Nanobody variants against a bacterial RNA pyrophosphohydrolase

The starting design is a 119-residue nanobody that meets its target, a bacterial RNA pyrophosphohydrolase, with all three CDR loops. Every structure and binding outcome here is a prediction, with no experimental measurement behind it.

Target sequence: MVARPLEAVSRVNELTMGSLMEKPYRPCVVAVIQNEEGLLLAGERADLTGSWQLPQGGIDPGETATVAVLRELHEEIGTSKLSILKHHAEWIRYNFPPEFAKGRMAEWAGQEQQWFLMKFDPGEVAHLELSEGEFSSLKWISPRELLEGIVHWKREAYQIGLSTFGLL

Starting design: EVKLVESGGGLVQPGGSLRLSCAASGFTFSRYYMGWYRQTPGKQRDLVADIAPDGSADYGDSVKGRFTISRDNTKNTVYLQMNSLKPEDTAVYYCARWNFMNDGHGSYWGQGTQVTVSS

This is the structural model for those sequences.
Amino acid sequence: MVARPLEAVSRVNELTMGSLMEKPYRPCVVAVIQNEEGLLLAGERADLTGSWQLPQGGIDPGETATVAVLRELHEEIGTSKLSILKHHAEWIRYNFPPEFAKGRMAEWAGQEQQWFLMKFDPGEVAHLELSEGEFSSLKWISPRELLEGIVHWKREAYQIGLSTFGLL
Amino acid sequence: EVKLVESGGGLVQPGGSLRLSCAASGFTFSRYYMGWYRQTPGKQRDLVADIAPDGSADYGDSVKGRFTISRDNTKNTVYLQMNSLKPEDTAVYYCARWNFMNDGHGSYWGQGTQVTVSS
């Protein structure tokens, strides 16, 4: 997995030359679902009106990233009937802002993400149910508009992730 | 449909105790972090405690040692045992689904339950 202490935090919690206060990153997945027009499926955060982001979620212990991304899509957009076109298995990280370092968030430096490029299976569409996920609405958005609208602490990660699939 | 229903609030004297309950339905409860938050008039909801799927708990500094969060995954219920209550603990208490995607801000709020600590 990851073996380099300066570029990544190992999941086996290796000590580094740095501080003993160094925090790990929470392993996550991100789904880039593209339609035939090149637009991406984004969800409006239920907790923050006007904030749009890609479907994402944590990788459970013992779960592969592929299983995690399909499970998260079932939860967030109501279906897992999608095809994976590309899987970027290298971790892309963002740090949580210091003002979020409370309670459970304080144990993590941020999130590390494996990104997936996906498309819906033929005939399948997203099924938003307001009570089932963390999104209050869904829309198709251009990669540029998504990047411009994402919360600032995730913007660099989104730039890297979208660029790795040639979308910027 | 995600539904969270808080109960157990009330009026109590300083030093007293209350136990709050949060009944959850409409999602796979055992897979999610859950949180208790509180809100006083004119302020944002503030995280009081959160609990991982496996029962690991974390607390805000002002309640550590006095409050205990727990969960029963077979009953889809989260609890907040509040001991040694102070007037500063007076607030509406909310249960919410806690999520790293939303940076710990909580979602799917119930109506809340009022806790009033006064002599």
């Amino acid at each position: 997995m990851v073996a380099r202490p300066l570029e990544a935090v190992s999941r086996v919690n290796e000590l580094t030359m740095g501080s003993l206060m160094e925090k790990p990153y929470r392993p996550c997945v991100v789904a880039v679902i593209q339609n035939e027009e090149g637009l991406l499926l984004a969800g409006e955060r239920a907790d923050l009106t006007g904030s749009w982001q890609l479907p994402q979620g944590g990788i459970d212990p013992g779960e592969t990233a592929t299983v995690a991304v399909l499970r998260e899509l079932h939860e967030e957009i109501g279906t897992s009937k999608l095809s994976i076109l590309k899987h970027h298995a290298e971790w892309i990280r963002y740090n949580f802002p210091p003002e979020f370092a409370k309670g459970r968030m304080a144990e993590w430096a941020g999130q590390e993400q494996q990104w997936f490029l996906m498309k819906f299976d033929p005939g399948e569409v997203a099924h938003l149910e307001l009570s089932e996920g963390e999104f209050s609405s869904l829309k198709w958005i251009s990669p540029r508009e998504l990047l411009e609208g994402i919360v600032h602490w995730k913007r660099e990660a989104y730039q890297i992730g979208l660029s790795t699939f040639g979308l910027l | 449909e995600v539904k969270l229903v808080e109960s157990g609030g009330g009026l109590v004297q300083p030093g007293g105790s209350l136990r709050l309950s949060c009944a959850a339905s409409g999602f796979t409860f055992s897979r999610y972090y859950m949180g208790w938050y509180r809100q006083t008039p004119g302020k944002q909801r503030d995280l009081v405690a959160d609990i991982a799927p496996d029962g690991s708990a974390d607390y805000g500094d002002s309640v550590k040692g006095r409050f205990t969060i727990s969960r029963d995954n077979t009953k889809n219920t989260v609890y907040l045992q509040m001991n040694s209550l102070k007037p500063e603990d007076t607030a509406v208490y909310y249960c919410a689904r806690w999520n790293f995607m939303n940076d710990g801000h909580g979602s799917y709020w119930g109506q809340g339950t009022q806790v009033t600590v006064s002599s």

Residues are numbered sequentially along each chain, without an antibody numbering scheme. In CDR3, binder F100 lies among target R26, F96, R104, M105 and W108, while binder R97 and D103 form salt bridges with target E134 and R45, respectively. CDR2 pairs its D50 with target R104, and CDR1 brings its R31 to target D60 and E75.

1. What does N to S at position 99, in CDR3, do? Predicted binding is much stronger, and the variant becomes the best design so far. Both side chains rest against target E134. Elsewhere, binder Y32 gains a hydrogen bond to target E132, and binder N102 loses one to target R45. The smaller serine may let the loops settle better, though these contacts hardly explain so large a gain.

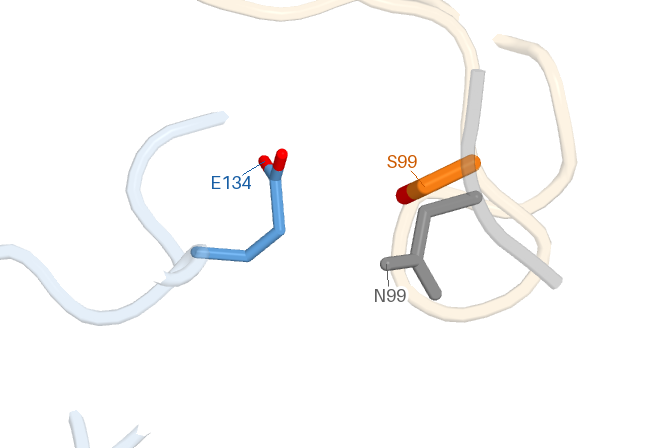
N to S at position 99 beside target E134, with the old side chain gray, the new one orange and target residues blue. In every panel, a dashed line is a polar contact in that particular model; a bond that most other predictions lack is treated as absent in the text.

2. How does F to K at position 100, in CDR3, fare? Computed binding goes down sharply, so the edit is dropped. In the best design so far, the ring nestles against target R26, M105 and W108. With lysine the pose shifts, and the new charge pairs with target E72 and E75 while approaching the positive R71. Those salt bridges apparently cannot replace the ring's packing.

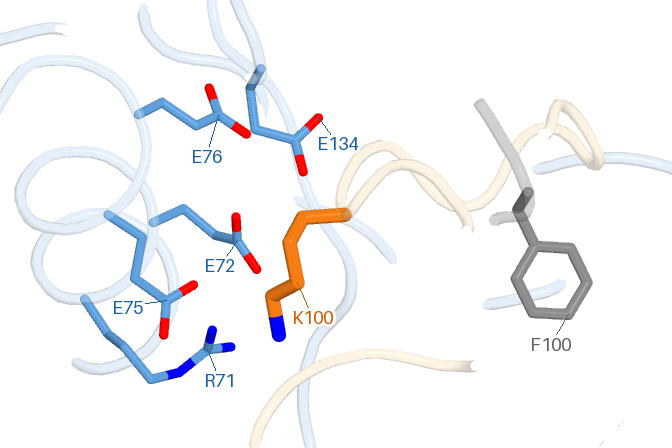
F to K at position 100, with the old binder laid onto the new pose, near target R71, E72, E75 and E134.

3. What about F to P at position 100? This variant is predicted to bind far worse, and phenylalanine stays. Proline only grazes target R26 and Q111, giving up the contacts with M105 and W108. It is probably too short to fill the space, and its rigid backbone may also distort CDR3.

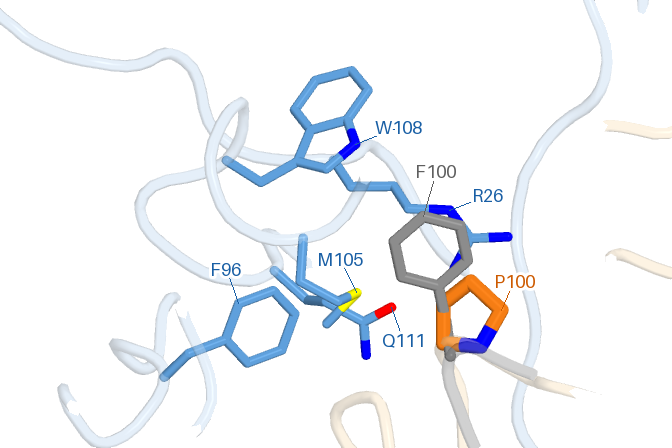
F to P at position 100, with target R26, F96, M105, W108 and Q111.

4. What follows from R to E at position 31, in CDR1? Predicted binding is greatly reduced, so arginine is kept. Its salt bridge with target E75 gives way to two negative charges close together. Repulsion is the likely cause, and new contacts between CDR3 and target W153 and K154 do not make up the loss.

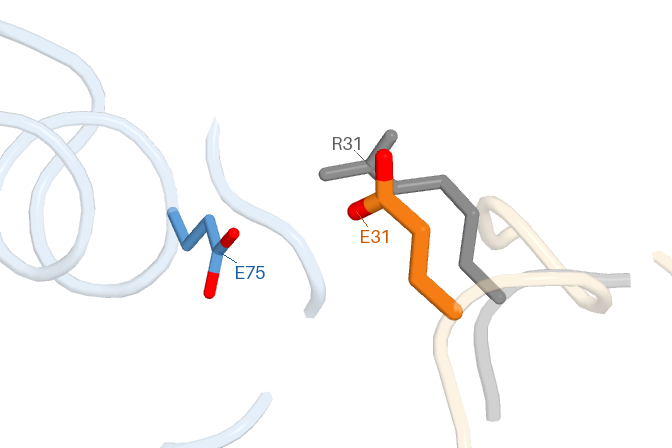
R to E at position 31, with target E75.

5. Does G to Y at position 106, in CDR3, make a difference? Predicted binding is much weaker, and glycine remains. Either residue only brushes target D47, so the added ring finds little to hold. Farther away, binder D46 loses its salt bridge with target K102, and binder D58 comes off target G103 and R104. The local contacts do not explain the result, but the loop may need glycine's small size or flexibility.

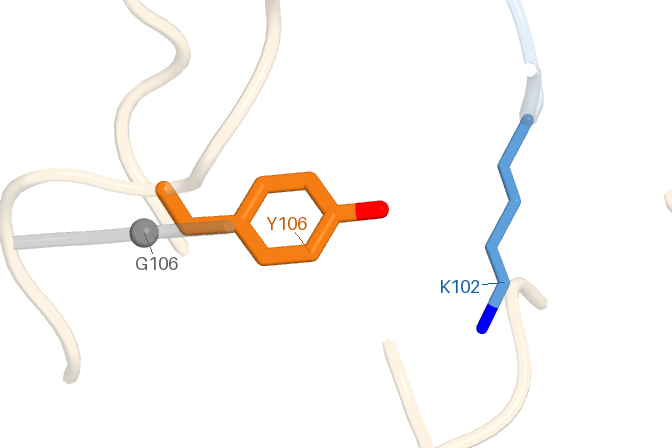
G to Y at position 106, with target K102.

6. What happens with D to L at position 50, in CDR2? Computed binding goes down steeply, and the edit is set aside. Leucine still lies against target R104 but cannot form aspartate's salt bridge with it. The bridge from binder D46 to target K102 also disappears. Since the two side chains are of broadly similar size, the missing negative charge probably matters most.

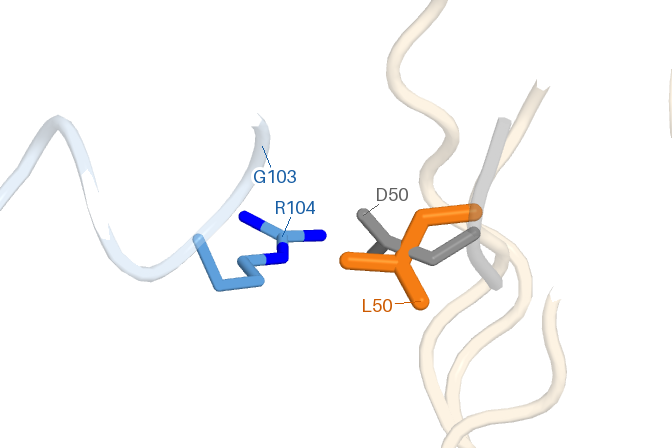
D to L at position 50, with target G103 and R104.

7. How does the design respond to D to K at position 58, in CDR2? Predicted binding is improved, making this variant, which also carries S99, the best design so far. Aspartate puts a negative charge near target E107. Lysine forms a salt bridge with that glutamate and lies along it, while keeping contact with target G103 and R104. Turning repulsion into attraction plausibly accounts for the gain.

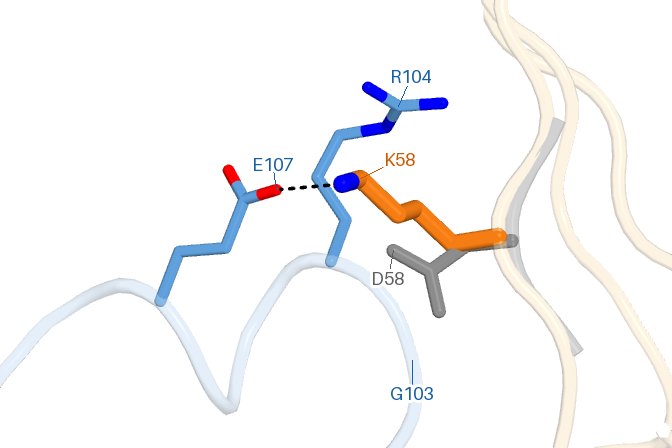
D to K at position 58, with target G103, R104 and E107.

8. What comes of Y to F at position 32, in CDR1? The variant is predicted to bind better, and F32 joins S99 and K58 in the best design so far. Removing the hydroxyl ends this residue's hydrogen bonds to target E132, though the ring stays against it. Binder R31 now bonds to the backbone of that glutamate, and binder V2 and F27 reach target S131. This rearrangement seems to outweigh the lost bonds, which include ones from binder R97 and Y108.

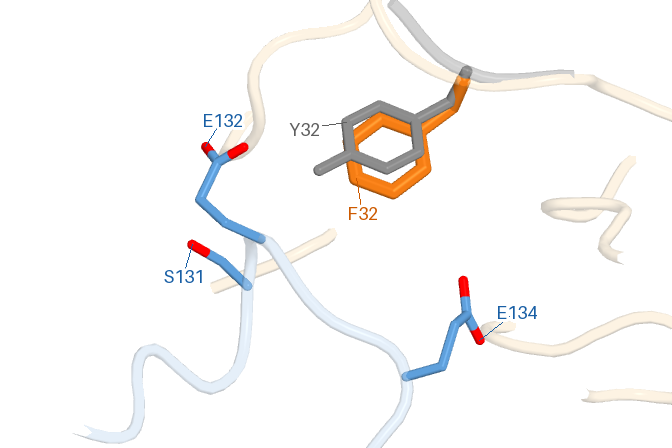
Y to F at position 32, with target S131, E132 and E134.

9. Where does F to K at position 27, in CDR1, lead? Predicted binding is weaker, so phenylalanine is retained. The ring's contact with target S131 is exchanged for a hydrogen bond from the lysine's backbone to target E132. Binder V2 also leaves target S131, and binder R31 lets go of target E132. The ring may help seat CDR1 against this stretch of the target.

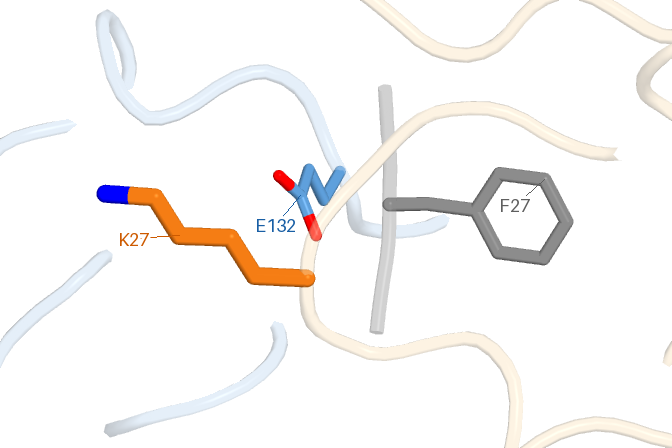
F to K at position 27, with the old binder laid onto the new pose, near target E132.

10. What is the effect of D to P at position 50, in CDR2? The variant is predicted to bind far worse and is not carried forward. Aspartate holds target R104 through packing, a salt bridge and a hydrogen bond to its backbone. The proline variant cannot be placed reliably, so its contacts are unknown. Like leucine, proline lacks the charge, and it may also strain the binder's backbone.

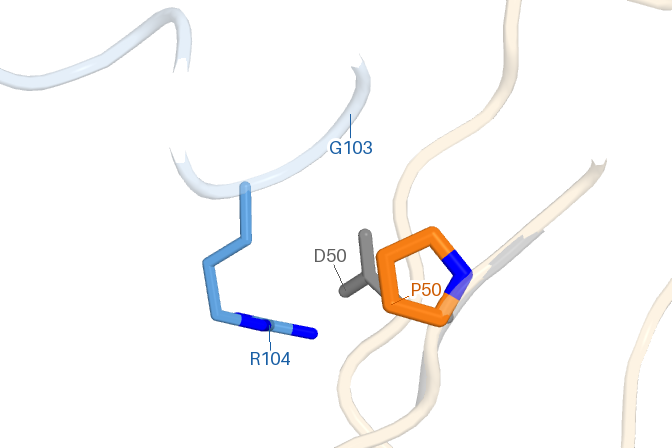
D to P at position 50, with the variant laid onto the earlier design's pose, near target G103 and R104.

11. How does R to K at position 31, in CDR1, compare? Predicted binding is essentially unchanged, and the best design so far keeps arginine. Lysine preserves the salt bridge with target E132 but loses the hydrogen bond to its backbone and the bridge to target E75. Taken with the glutamate variant, this suggests that a positive charge in this acidic area matters more than any particular pairing.

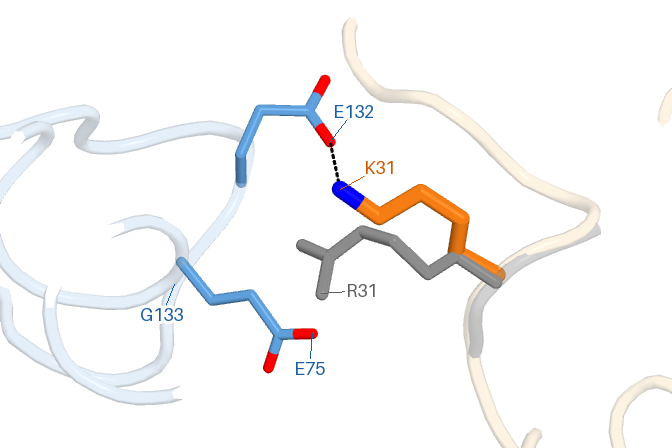
R to K at position 31, with target E75, E132 and G133.

12. What does T to D at position 28, in CDR1, bring? Computed binding stays about level, so threonine remains. The hydrogen bond from this residue's backbone to target E132 survives, while the side-chain bond is replaced by neighbouring negative charges. The contacts do not explain why this costs so little, although water might screen the repulsion.

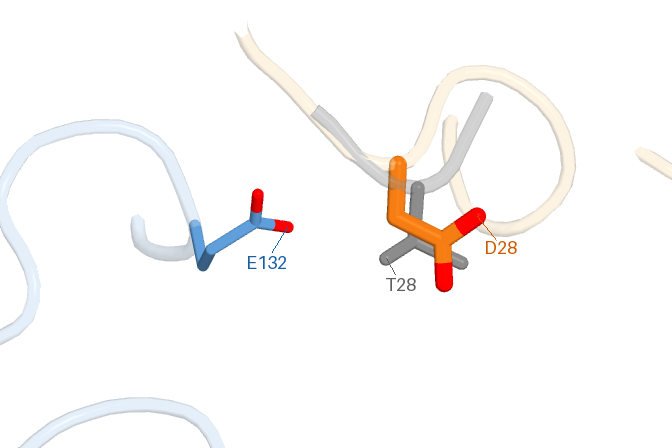
T to D at position 28, with target E132.

13. How does M to Y at position 101, in CDR3, turn out? Predicted binding is reduced, and methionine stays. Tyrosine keeps the contacts with target E134 and F135 and adds Q53 and Q56, but the hydrogen bond from the binder's backbone to target R45 is lost. Binder V2 and F27 also lift off target S131. A stiff, bulky ring may displace the binder where flexible methionine can adapt.

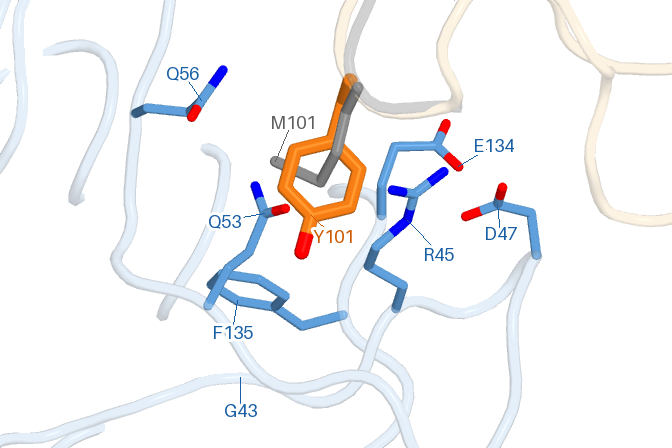
M to Y at position 101, with target R45, Q53, Q56, E134 and F135.

14. What results from F to L at position 100, in CDR3? Predicted binding is far weaker, so the edit is discarded. Leucine still touches target R26 and M105 but trades R104 and W108 for F96 and Q111, and binder V2 and F27 lose target S131. With lysine and proline also faring poorly, this site appears to favor a broad aromatic ring, which can lie against both hydrophobic and arginine side chains.

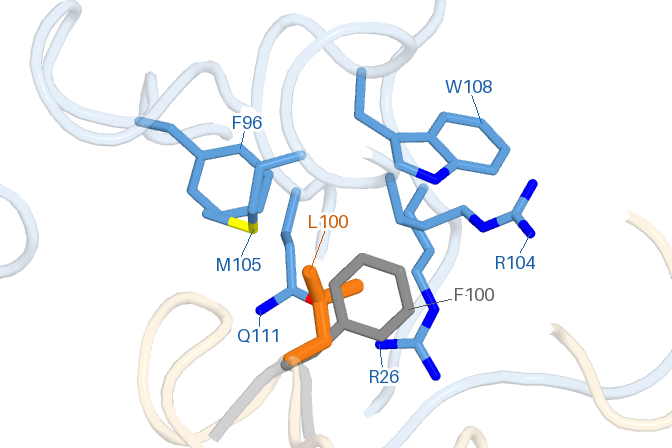
F to L at position 100, with target R26, F96, R104, M105, W108 and Q111.

15. Does Y to F at position 33, in CDR1, alter anything? The variant is predicted to bind about equally well, and tyrosine is kept. Either ring leans on target R104, so the hydroxyl seems to contribute little.

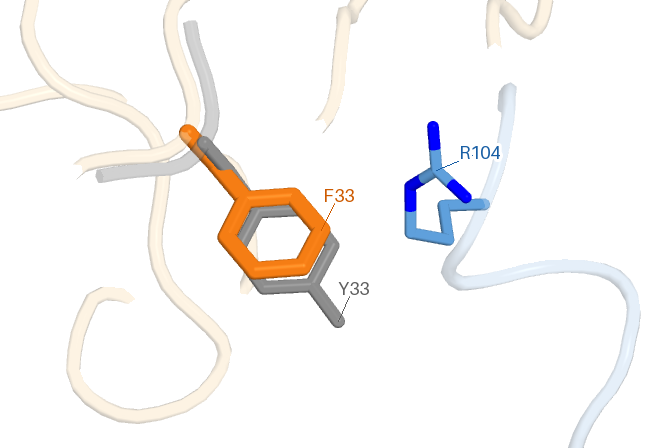
Y to F at position 33, with target R104.

The best design overall combines N to S at position 99, D to K at position 58 and Y to F at position 32. It is predicted to bind much better than the starting design, and its interface is modelled with confidence.

Final design: EVKLVESGGGLVQPGGSLRLSCAASGFTFSRFYMGWYRQTPGKQRDLVADIAPDGSAKYGDSVKGRFTISRDNTKNTVYLQMNSLKPEDTAVYYCARWSFMNDGHGSYWGQGTQVTVSS

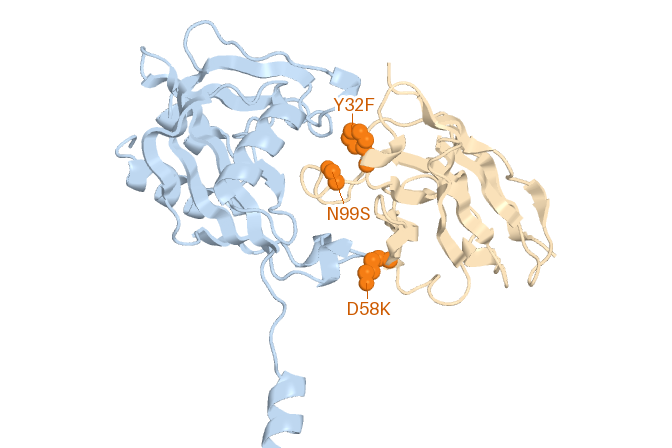
The whole final complex, with the target pale blue, the binder pale orange and the side chains that differ from the start as orange spheres.

Against this target, the predictions favor a binder that surrounds target R104 and its neighbours: phenylalanine at binder position 100, aspartate at 50 to pair with the arginine, and lysine at 58 to meet target E107. Either tyrosine or phenylalanine serves at binder position 33. Along target S131 to F135, they favor phenylalanines at binder positions 27 and 32, a positive side chain at 31, a small serine at 99 and a flexible methionine at 101, while 28 accepts threonine or aspartate. Binder R97 and D103 add salt bridges to target E134 and R45, though no variant tests them.

The largest predicted losses mark what to avoid in the binder: giving up the aromatic ring at 100, removing the negative charge at 50, placing a negative charge at 31, or putting a bulky ring in place of glycine at 106.